The target is a DUF393 domain-containing protein from a marine sediment metagenome.

Target sequence: MRLTKFDETYIRANTKYFFGQKFITKEQCDSVMSWLKGKDDKEARILVVSWMRADAVWVEEMLPVAMRRFWYVAPLVFVGLKLIKRTLLKRVKELTSSSFKGVD

Starting binder, a nanobody numbered sequentially along the chain: QVQLVETGGGLVQPGGSLKLSCAASGSTFKPNVMGWYRQAPGKQRELVATMDNYGLTVSEDSVKGRFTISRDNAKNTVYLQMNSLKPEDTAVYYCNAYLFRRPFPEYWGQGTQVTVSS

The two are predicted to dock like this:
């Protein structure tokens, strides 16, 4: 099964975390996307799922830090980060459901 | 820095069994995905089986029913139970791991030889 446009857009937007860097070059971003698209579809799926789960964990870990940093809009930070986590976990559930065959 | 150490390879007769182990060293390292690849002489490296830290697995169709991947997350160790081995399973088996949100998220072991021969 192939990745959706949402999955590719998400990974492209978050490739800097793949390299653990604040900034990445276009060449680095393109190399990650090429690497991912070159994977067997089953492997690409589990990698994307695991990436989104790792990000959801990170969002939860960073919540108190972000609220402290942006104290003047802390309720918006809280709602925004919780929504991001919820969206990621909803997509993870879709990618791991039995209706998406190719996952054992 | 993370190192992957494979053990359990060797020579076995057709129909036999082996269990491969791969431990990820590093006191705080908890891989998001661990798995096994293999490369036979003159062939490209291919996926055998992979598993995330929630139990989601994928495996190559030719090994389904014969090979079982498992993890011990407390030990950061992945296993591959290989049953009903055939000569075409002869290859170097590589352990692989991914730890996202790190500068170099893809890690490989050195490989362990599995030879299936009479």

The structures are all modelled, and each statement about binding is a prediction drawn from the modelled interface, not a laboratory measurement.

A change is made to the binder in its third CDR loop: arginine 101 to lysine and proline 105 to leucine. In the starting design, which serves as the first reference, Arg101 packs against the target's Tyr17 and Trp58 and forms a salt bridge with its Asp55, while Pro105 rests on its Phe18. The predicted outcome for binding is a clear improvement, and this mutant becomes the reference. Neither new side chain holds a steady contact. The whole pose shifts, however, and the binder's Pro103 now packs on the target's Phe18, Ile24 and Trp51. That new hydrophobic contact probably helps; the two replacements cannot be credited separately.

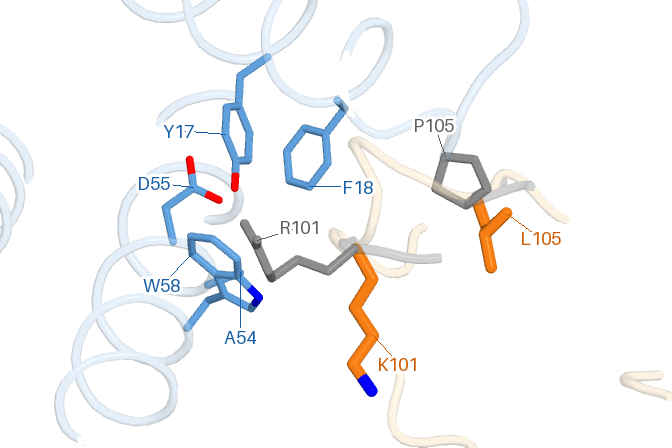
Arginine 101 to lysine and proline 105 to leucine, with the old side chains in gray, the new ones in orange and the target's Tyr17, Phe18, Ala54, Asp55 and Trp58 in blue. Only one of the repeated predictions is pictured each time, with dashes for its possible hydrogen bonds; the text counts only contacts that most of the models share.

The next mutant carries four replacements: asparagine 32 to threonine in CDR1, leucine 56 to tyrosine and valine 58 to leucine in CDR2, and tyrosine 98 to lysine in CDR3. In the reference, Asn32 lightly touches the target's Ser50 and Ala54, Leu56 packs on Ile46, and Val58 on Lys42 and Ile46. Tyr98 packs on Trp35 and Leu47 and hydrogen-bonds to Lys39. It is binding to the target that is assessed, and this mutant is predicted to bind far less strongly than the reference, which stays. The model gives no pose reliable enough to read new contacts from. One likely problem is charge: lysine 98 would sit near the target's Lys39, like facing like.

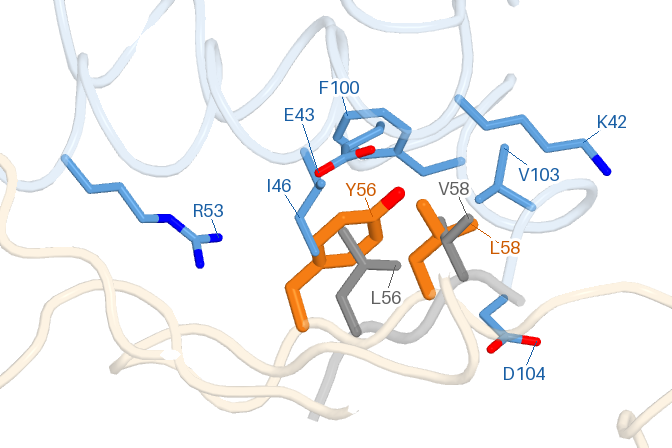
Leucine 56 to tyrosine and valine 58 to leucine, near the target's Lys42, Glu43, Ile46, Arg53, Phe100, Val103 and Asp104.

A single replacement comes next, phenylalanine 104 to proline in CDR3. Phe104 packs its ring on the target's Val32, Trp35 and Trp51, a hydrophobic patch on the helices. Once this mutant is considered, binding is expected to decrease clearly relative to the reference, which is kept. The new pose is too uncertain to list contacts. Because nothing else changes, the loss belongs to this position; proline is smaller and has no aromatic ring, so it probably fills the patch poorly.

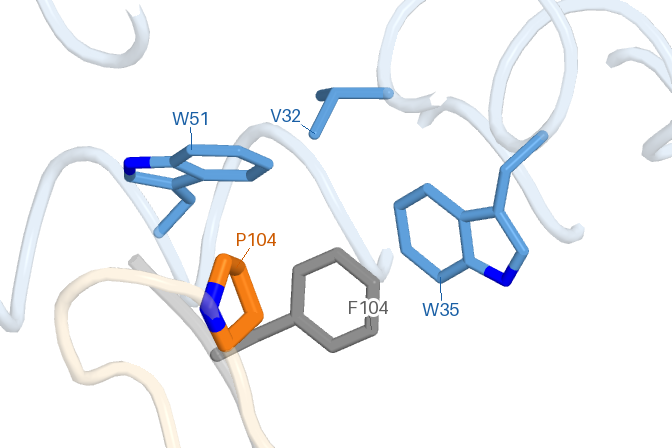
Phenylalanine 104 to proline, with the variant laid onto the earlier design's pose, beside the target's Val32, Trp35 and Trp51.

A change is made at two CDR2 positions: tyrosine 54 to arginine and valine 58 to isoleucine. Tyr54 packs on the target's Arg53, and Val58 on its Lys42 and Ile46. The predicted outcome for binding is a clear decline, so the reference stands. Isoleucine 58 keeps both of valine's contacts and adds Phe100 of the target. Arginine 54 still packs on Arg53, but now brings a like charge against it, a plausible cost. Pro103 also loses its contacts with Phe18, Ile24 and Trp51, and the two replacements are not separated.

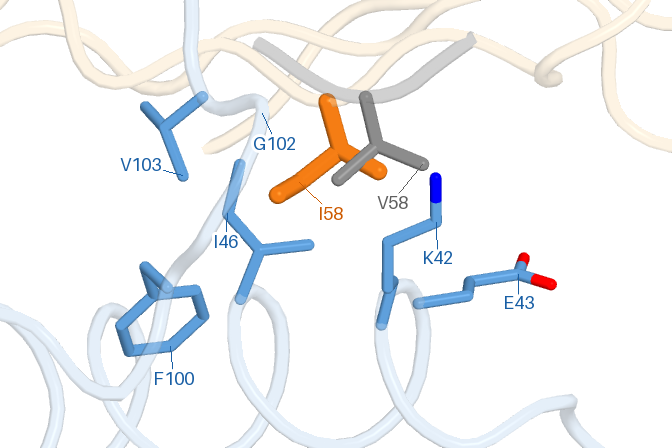
Valine 58 to isoleucine, near the target's Lys42, Glu43, Ile46, Phe100, Gly102 and Val103.

Another mutant pairs threonine 50 to arginine in CDR2 with proline 103 to leucine in CDR3. Thr50 packs on the target's Ile46; Pro103 packs on Phe18, Ile24 and Trp51. When binding to the target is assessed, this mutant is predicted to bind far less strongly than the reference, which remains in place. No dependable pose emerges, so the new contacts are unknown. A long, charged arginine is probably a poor partner for Ile46. Leucine is as hydrophobic as proline, so lost hydrophobicity would not explain any harm at 103.

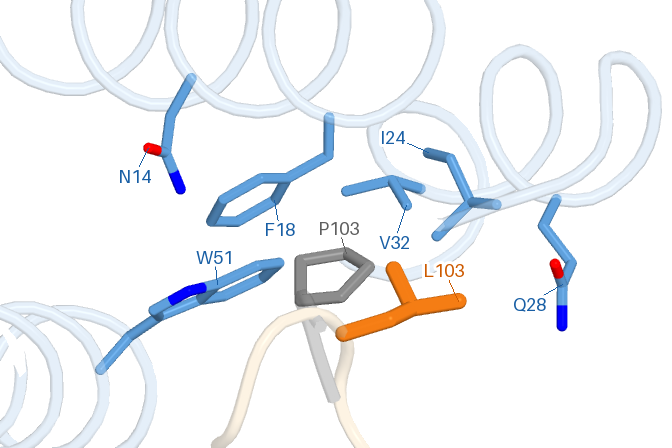
Proline 103 to leucine, near the target's Asn14, Phe18, Ile24, Gln28, Val32 and Trp51.

Now consider threonine 28 to aspartate in CDR1 together with threonine 57 to histidine in CDR2. Thr28 has no steady contact with the target, while the side chain of Thr57 hydrogen-bonds to the backbone of the target's Val103. With both replacements in place, binding is expected to increase clearly relative to the reference, and this mutant becomes the new one. Aspartate 28 still touches nothing steadily. Histidine 57 gives up the hydrogen bond for light contact with Ile46, Gly102 and Val103. These contacts do not explain the gain.

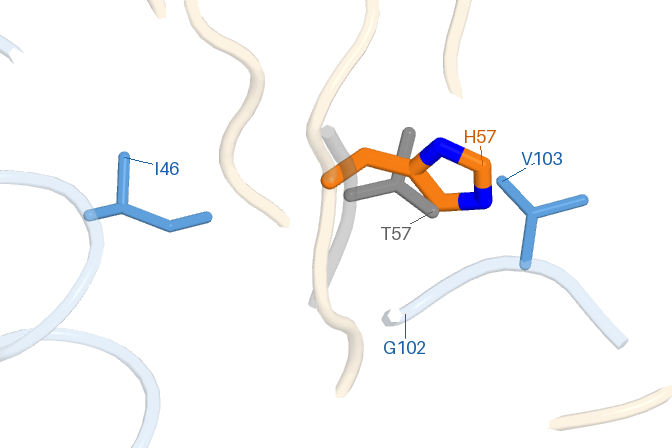
Threonine 57 to histidine, near the target's Ile46, Gly102 and Val103.

A change is made at four positions: threonine 50 to aspartate and valine 58 to lysine in CDR2, arginine 102 to lysine and proline 103 to glycine in CDR3. Thr50 lightly touches the target's Glu43 and Ile46, Val58 packs on Lys42 and Ile46, Arg102 on Phe18 and Phe23, and Pro103 on Phe18, Ile24 and Trp51. The predicted outcome for binding is a large decline; the reference is unchanged. The pose cannot be trusted in detail. Like charges are a likely part of the trouble, with aspartate 50 near Glu43 and lysine 58 near Lys42.

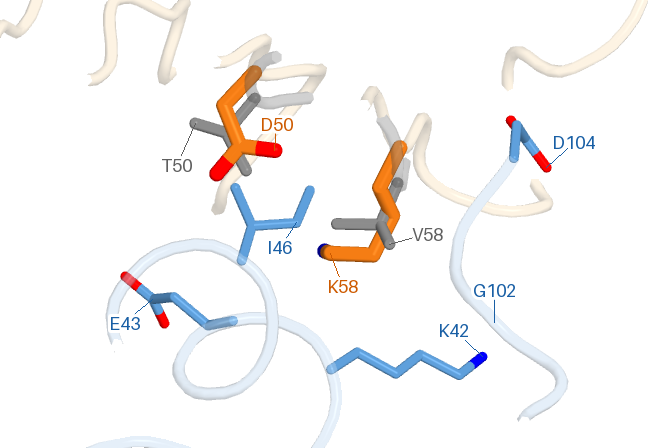
Valine 58 to lysine and threonine 50 to aspartate, near the target's Lys42, Glu43, Ile46, Gly102 and Asp104.

The following mutant combines asparagine 32 to proline in CDR1 with tyrosine 54 to glycine in CDR2. Asn32 lightly touches the target's Ser50 and Ala54, and Tyr54 packs on Arg53. Assessed for binding to the target, the mutant is predicted to bind far less strongly than the reference, which is retained. Proline 32 makes no steady contact, and glycine 54 only grazes Arg53. Asp52 and Tyr98 gain hydrogen bonds, to Ser50 and Glu43, and Leu56 reaches Thr96, but Arg102 and Pro103 both come off Phe18 and Tyr37 no longer packs on Glu43. Glycine has no side chain to cover Arg53, which may contribute.

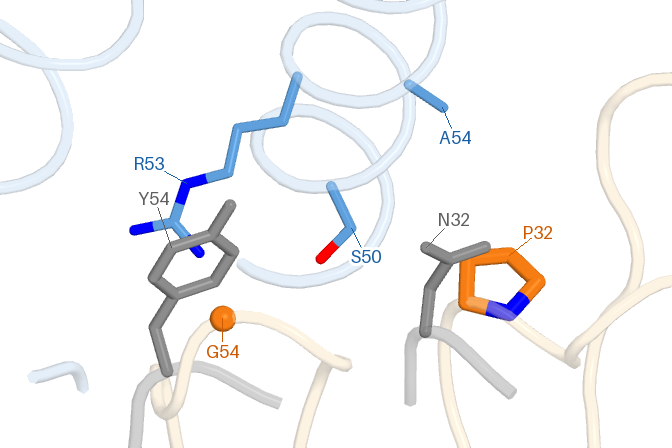
Tyrosine 54 to glycine and asparagine 32 to proline, near the target's Ser50, Arg53 and Ala54.

Four replacements come together here: tyrosine 54 to arginine and leucine 56 to glutamine in CDR2, tyrosine 98 to arginine and phenylalanine 104 to tyrosine in CDR3. Tyr54 packs on the target's Arg53 and Leu56 on Ile46. Tyr98 packs on Trp35 and Leu47 and hydrogen-bonds to Lys39, and Phe104 packs on Trp35 and Trp51. Once this mutant is considered, binding is expected to decrease greatly relative to the reference, which holds its place. No contacts can be read with confidence. Glutamine 56 would set a polar side chain against Ile46, one probable weakness among several candidates.

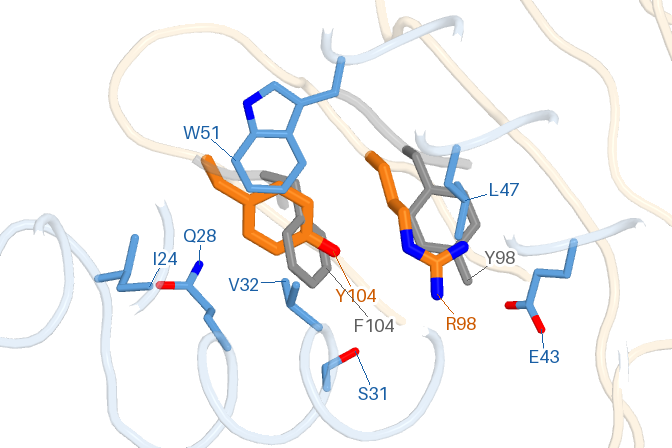
Phenylalanine 104 to tyrosine and tyrosine 98 to arginine, near the target's Ile24, Gln28, Ser31, Val32, Glu43, Leu47 and Trp51.

A change is made to CDR2, threonine 50 to histidine and glycine 55 to tyrosine, and to CDR3, phenylalanine 100 to valine and arginine 102 to glycine. Thr50 lightly touches the target's Glu43 and Ile46, and Gly55 touches nothing steadily. Phe100 packs on Leu47, Ser50 and Trp51, and Arg102 on Phe18 and Phe23. The predicted outcome for binding is a large decline, and the reference carries on. Histidine 50 packs on Glu43 and Ile46, tyrosine 55 makes no steady contact, and valine 100 moves to Phe18. Glycine 102 merely brushes Val32 and Trp35; having no side chain, it probably cannot replace arginine's cover over the two phenylalanines.

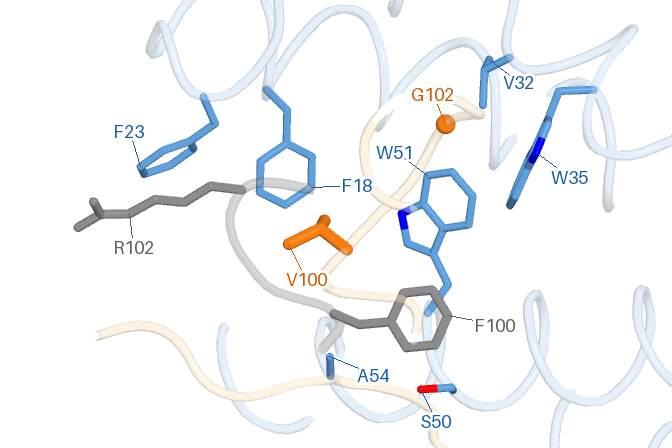
Phenylalanine 100 to valine and arginine 102 to glycine, near the target's Phe18, Phe23, Val32, Trp35, Ser50, Trp51 and Ala54.

Threonine 50 to asparagine in CDR2 is now joined by tyrosine 98 to tryptophan in CDR3. Thr50 lightly touches the target's Glu43 and Ile46; Tyr98 packs on Trp35 and Leu47 and hydrogen-bonds to Lys39. It is again binding to the target that is assessed, and the mutant is predicted to bind far less strongly than the reference, which stays. Asparagine 50 packs on Ile46. Tryptophan 98 keeps the packing but not the hydrogen bond, perhaps because it lacks tyrosine's polar hydroxyl. Arg102 gains a salt bridge with Asp55, while Pro103 leaves Phe18 and Ile24.

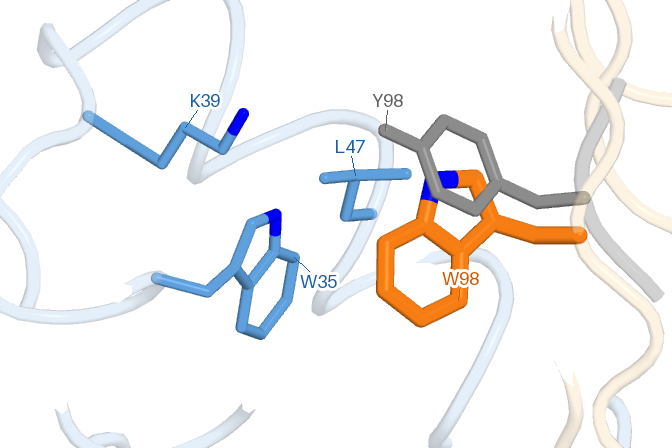
Tyrosine 98 to tryptophan, near the target's Trp35, Lys39 and Leu47.

The next mutant has leucine 56 to proline in CDR2 and, in CDR3, phenylalanine 100 to proline, proline 103 to tyrosine and phenylalanine 104 to leucine. Leu56 packs on the target's Ile46, Phe100 on Leu47, Ser50 and Trp51, Pro103 on Phe18, Ile24 and Trp51, and Phe104 on Trp35 and Trp51. With these four in place, binding is expected to decrease greatly relative to the reference, which is kept. Proline 56 shifts to Arg53, proline 100 only grazes Trp51, and tyrosine 103 packs on Val32, Trp35 and Trp51. Leucine 104 trades two tryptophans for polar Gln28, a likely poorer match.

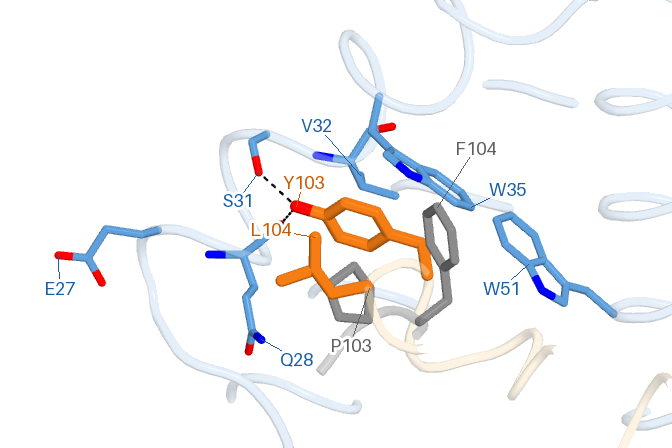
Proline 103 to tyrosine and phenylalanine 104 to leucine, with the old binder laid onto the new pose, near the target's Glu27, Gln28, Ser31, Val32, Trp35 and Trp51.

A change is made at four positions: aspartate 52 to arginine and leucine 56 to glutamine in CDR2, tyrosine 98 to valine and phenylalanine 100 to valine in CDR3. Asp52 forms a salt bridge with the target's Arg53, and Leu56 packs on Ile46. Tyr98 packs on Trp35 and Leu47 and hydrogen-bonds to Lys39, while Phe100 packs on Leu47, Ser50 and Trp51. The predicted outcome for binding is a large decline; the reference does not move. The pose is unreliable. Arginine 52 would turn an attraction to Arg53 into a repulsion, a probable contributor.

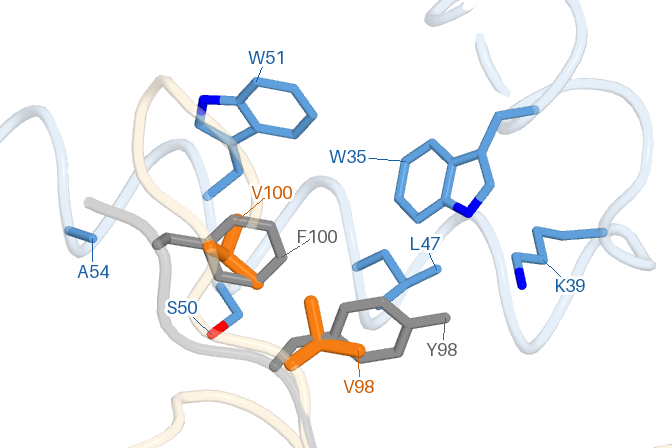
Phenylalanine 100 to valine and tyrosine 98 to valine, with the variant laid onto the earlier design's pose, near the target's Trp35, Lys39, Leu47, Ser50, Trp51 and Ala54.

Asparagine 32 to glutamine in CDR1 is paired with tyrosine 54 to histidine in CDR2. Asn32 lightly touches the target's Ser50 and Ala54, and Tyr54 packs on Arg53. Assessed for binding to the target, this mutant is predicted to bind clearly less strongly than the reference, which remains. Glutamine 32 keeps the same light contacts. Histidine 54 still packs on Arg53 and adds a hydrogen bond to it. Glu106 gains a salt bridge with Lys39 and Val58 reaches Phe100, while Arg102 leaves Phe18. On balance, the contacts do not account for the decline.

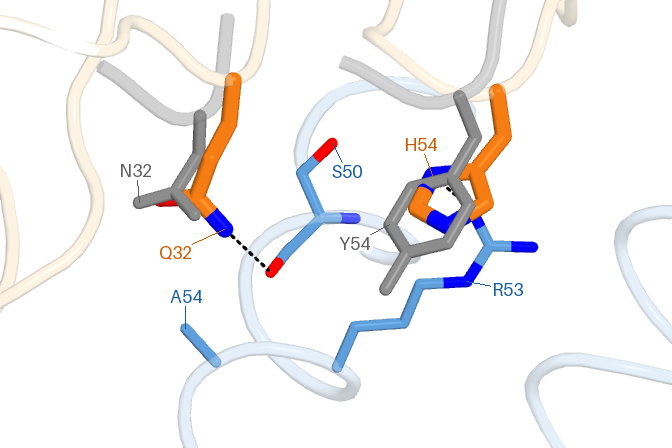
Tyrosine 54 to histidine and asparagine 32 to glutamine, near the target's Ser50, Arg53 and Ala54.

Four replacements follow: asparagine 32 to proline in CDR1, asparagine 53 to serine in CDR2, and leucine 99 to proline and phenylalanine 100 to glutamate in CDR3. Asn32 lightly touches the target's Ser50 and Ala54, Asn53 and Leu99 have no steady contact, and Phe100 packs on Leu47, Ser50 and Trp51. Once this mutant is considered, binding is expected to increase clearly relative to the reference, and it takes over that role. Proline 32 grazes Ser50, and glutamate 100 packs on Ala54; serine 53 and proline 99 stay without steady contact. Elsewhere, Thr50 packs on Glu43, Leu56 on Thr96 and the binder's Leu47 on Asp40, while Pro103 leaves Ile24 and Phe104 leaves Trp51. The mixed contacts do not single out a cause.

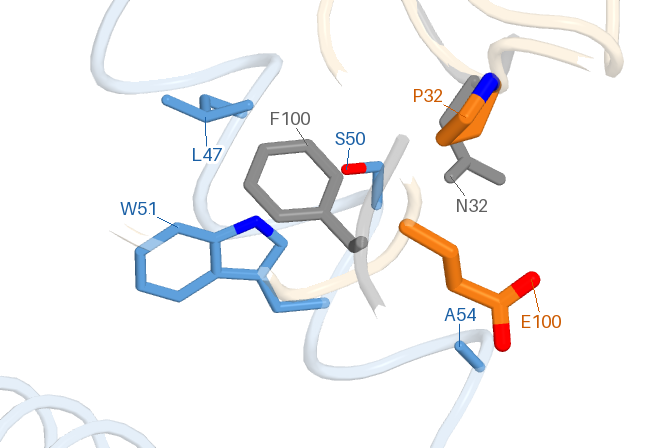
Phenylalanine 100 to glutamate and asparagine 32 to proline, near the target's Leu47, Ser50, Trp51 and Ala54.

A change is made at one CDR1 position, proline 31 to leucine. Pro31 has no steady contact with the target. The predicted outcome for binding is a clear improvement, and the mutant becomes the reference. Leucine 31 touches nothing steadily either, and Pro103 even loses its packing on Trp35. The gain belongs to this replacement, but the contacts do not explain it; an indirect effect on the binder's own loop is possible.

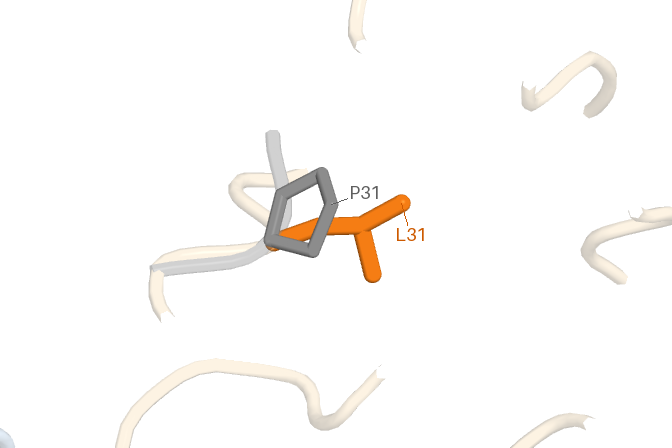
Proline 31 to leucine, where no target residue is close enough to be drawn.

This leucine 31 mutant is the best design overall, and it is predicted to bind far more strongly than the starting nanobody.

Final binder sequence: QVQLVETGGGLVQPGGSLKLSCAASGSDFKLPVMGWYRQAPGKQRELVATMDSYGLHVSEDSVKGRFTISRDNAKNTVYLQMNSLKPEDTAVYYCNAYPEKRPFLEYWGQGTQVTVSS

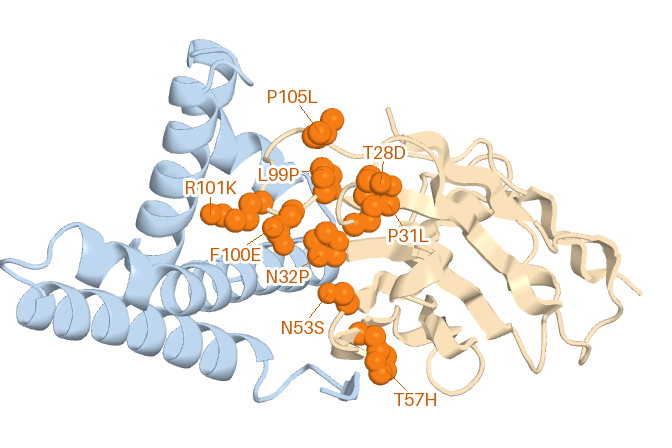
The whole final complex, with the target in pale blue, the binder in pale orange and the side chains that differ from the start as orange spheres.

What does this target want from a binder? The predictions favor a hydrophobic CDR3 tip against its helices. Phe104 is the best-supported position: proline there lowers predicted binding on its own, and tyrosine and leucine appear only in mutants that decline. Pro103 and Arg102, which cover Phe18, are also best left alone, though their replacements were always tested in company.

Tyr98 suits a mixed site, packing on Leu47 while hydrogen-bonding to Lys39 and Glu43. Lysine, arginine, tryptophan and valine there all accompany large predicted declines, never in isolation. In CDR2, the predictions favor keeping a small, uncharged Thr50, a hydrophobic Leu56 and Val58, and an aromatic Tyr54 over Arg53, with the same caution about combined replacements.

Charge should be matched. In the final model, Asp61 pairs with the target's Lys42, Glu106 with Lys39 and Lys101 with Asp55. Avoid adding positive charge beside Arg53, Lys42 or Lys39, or negative charge beside Glu43.

Position 100 is a warning against simple rules: valine and proline appear in declining mutants, yet glutamate belongs to an improving one, so a large hydrophobic side chain is not required there. Position 32 is similar, since proline occurs in both a decline and an improvement. Finally, residues without steady contacts deserve attention too, as leucine 31 shows.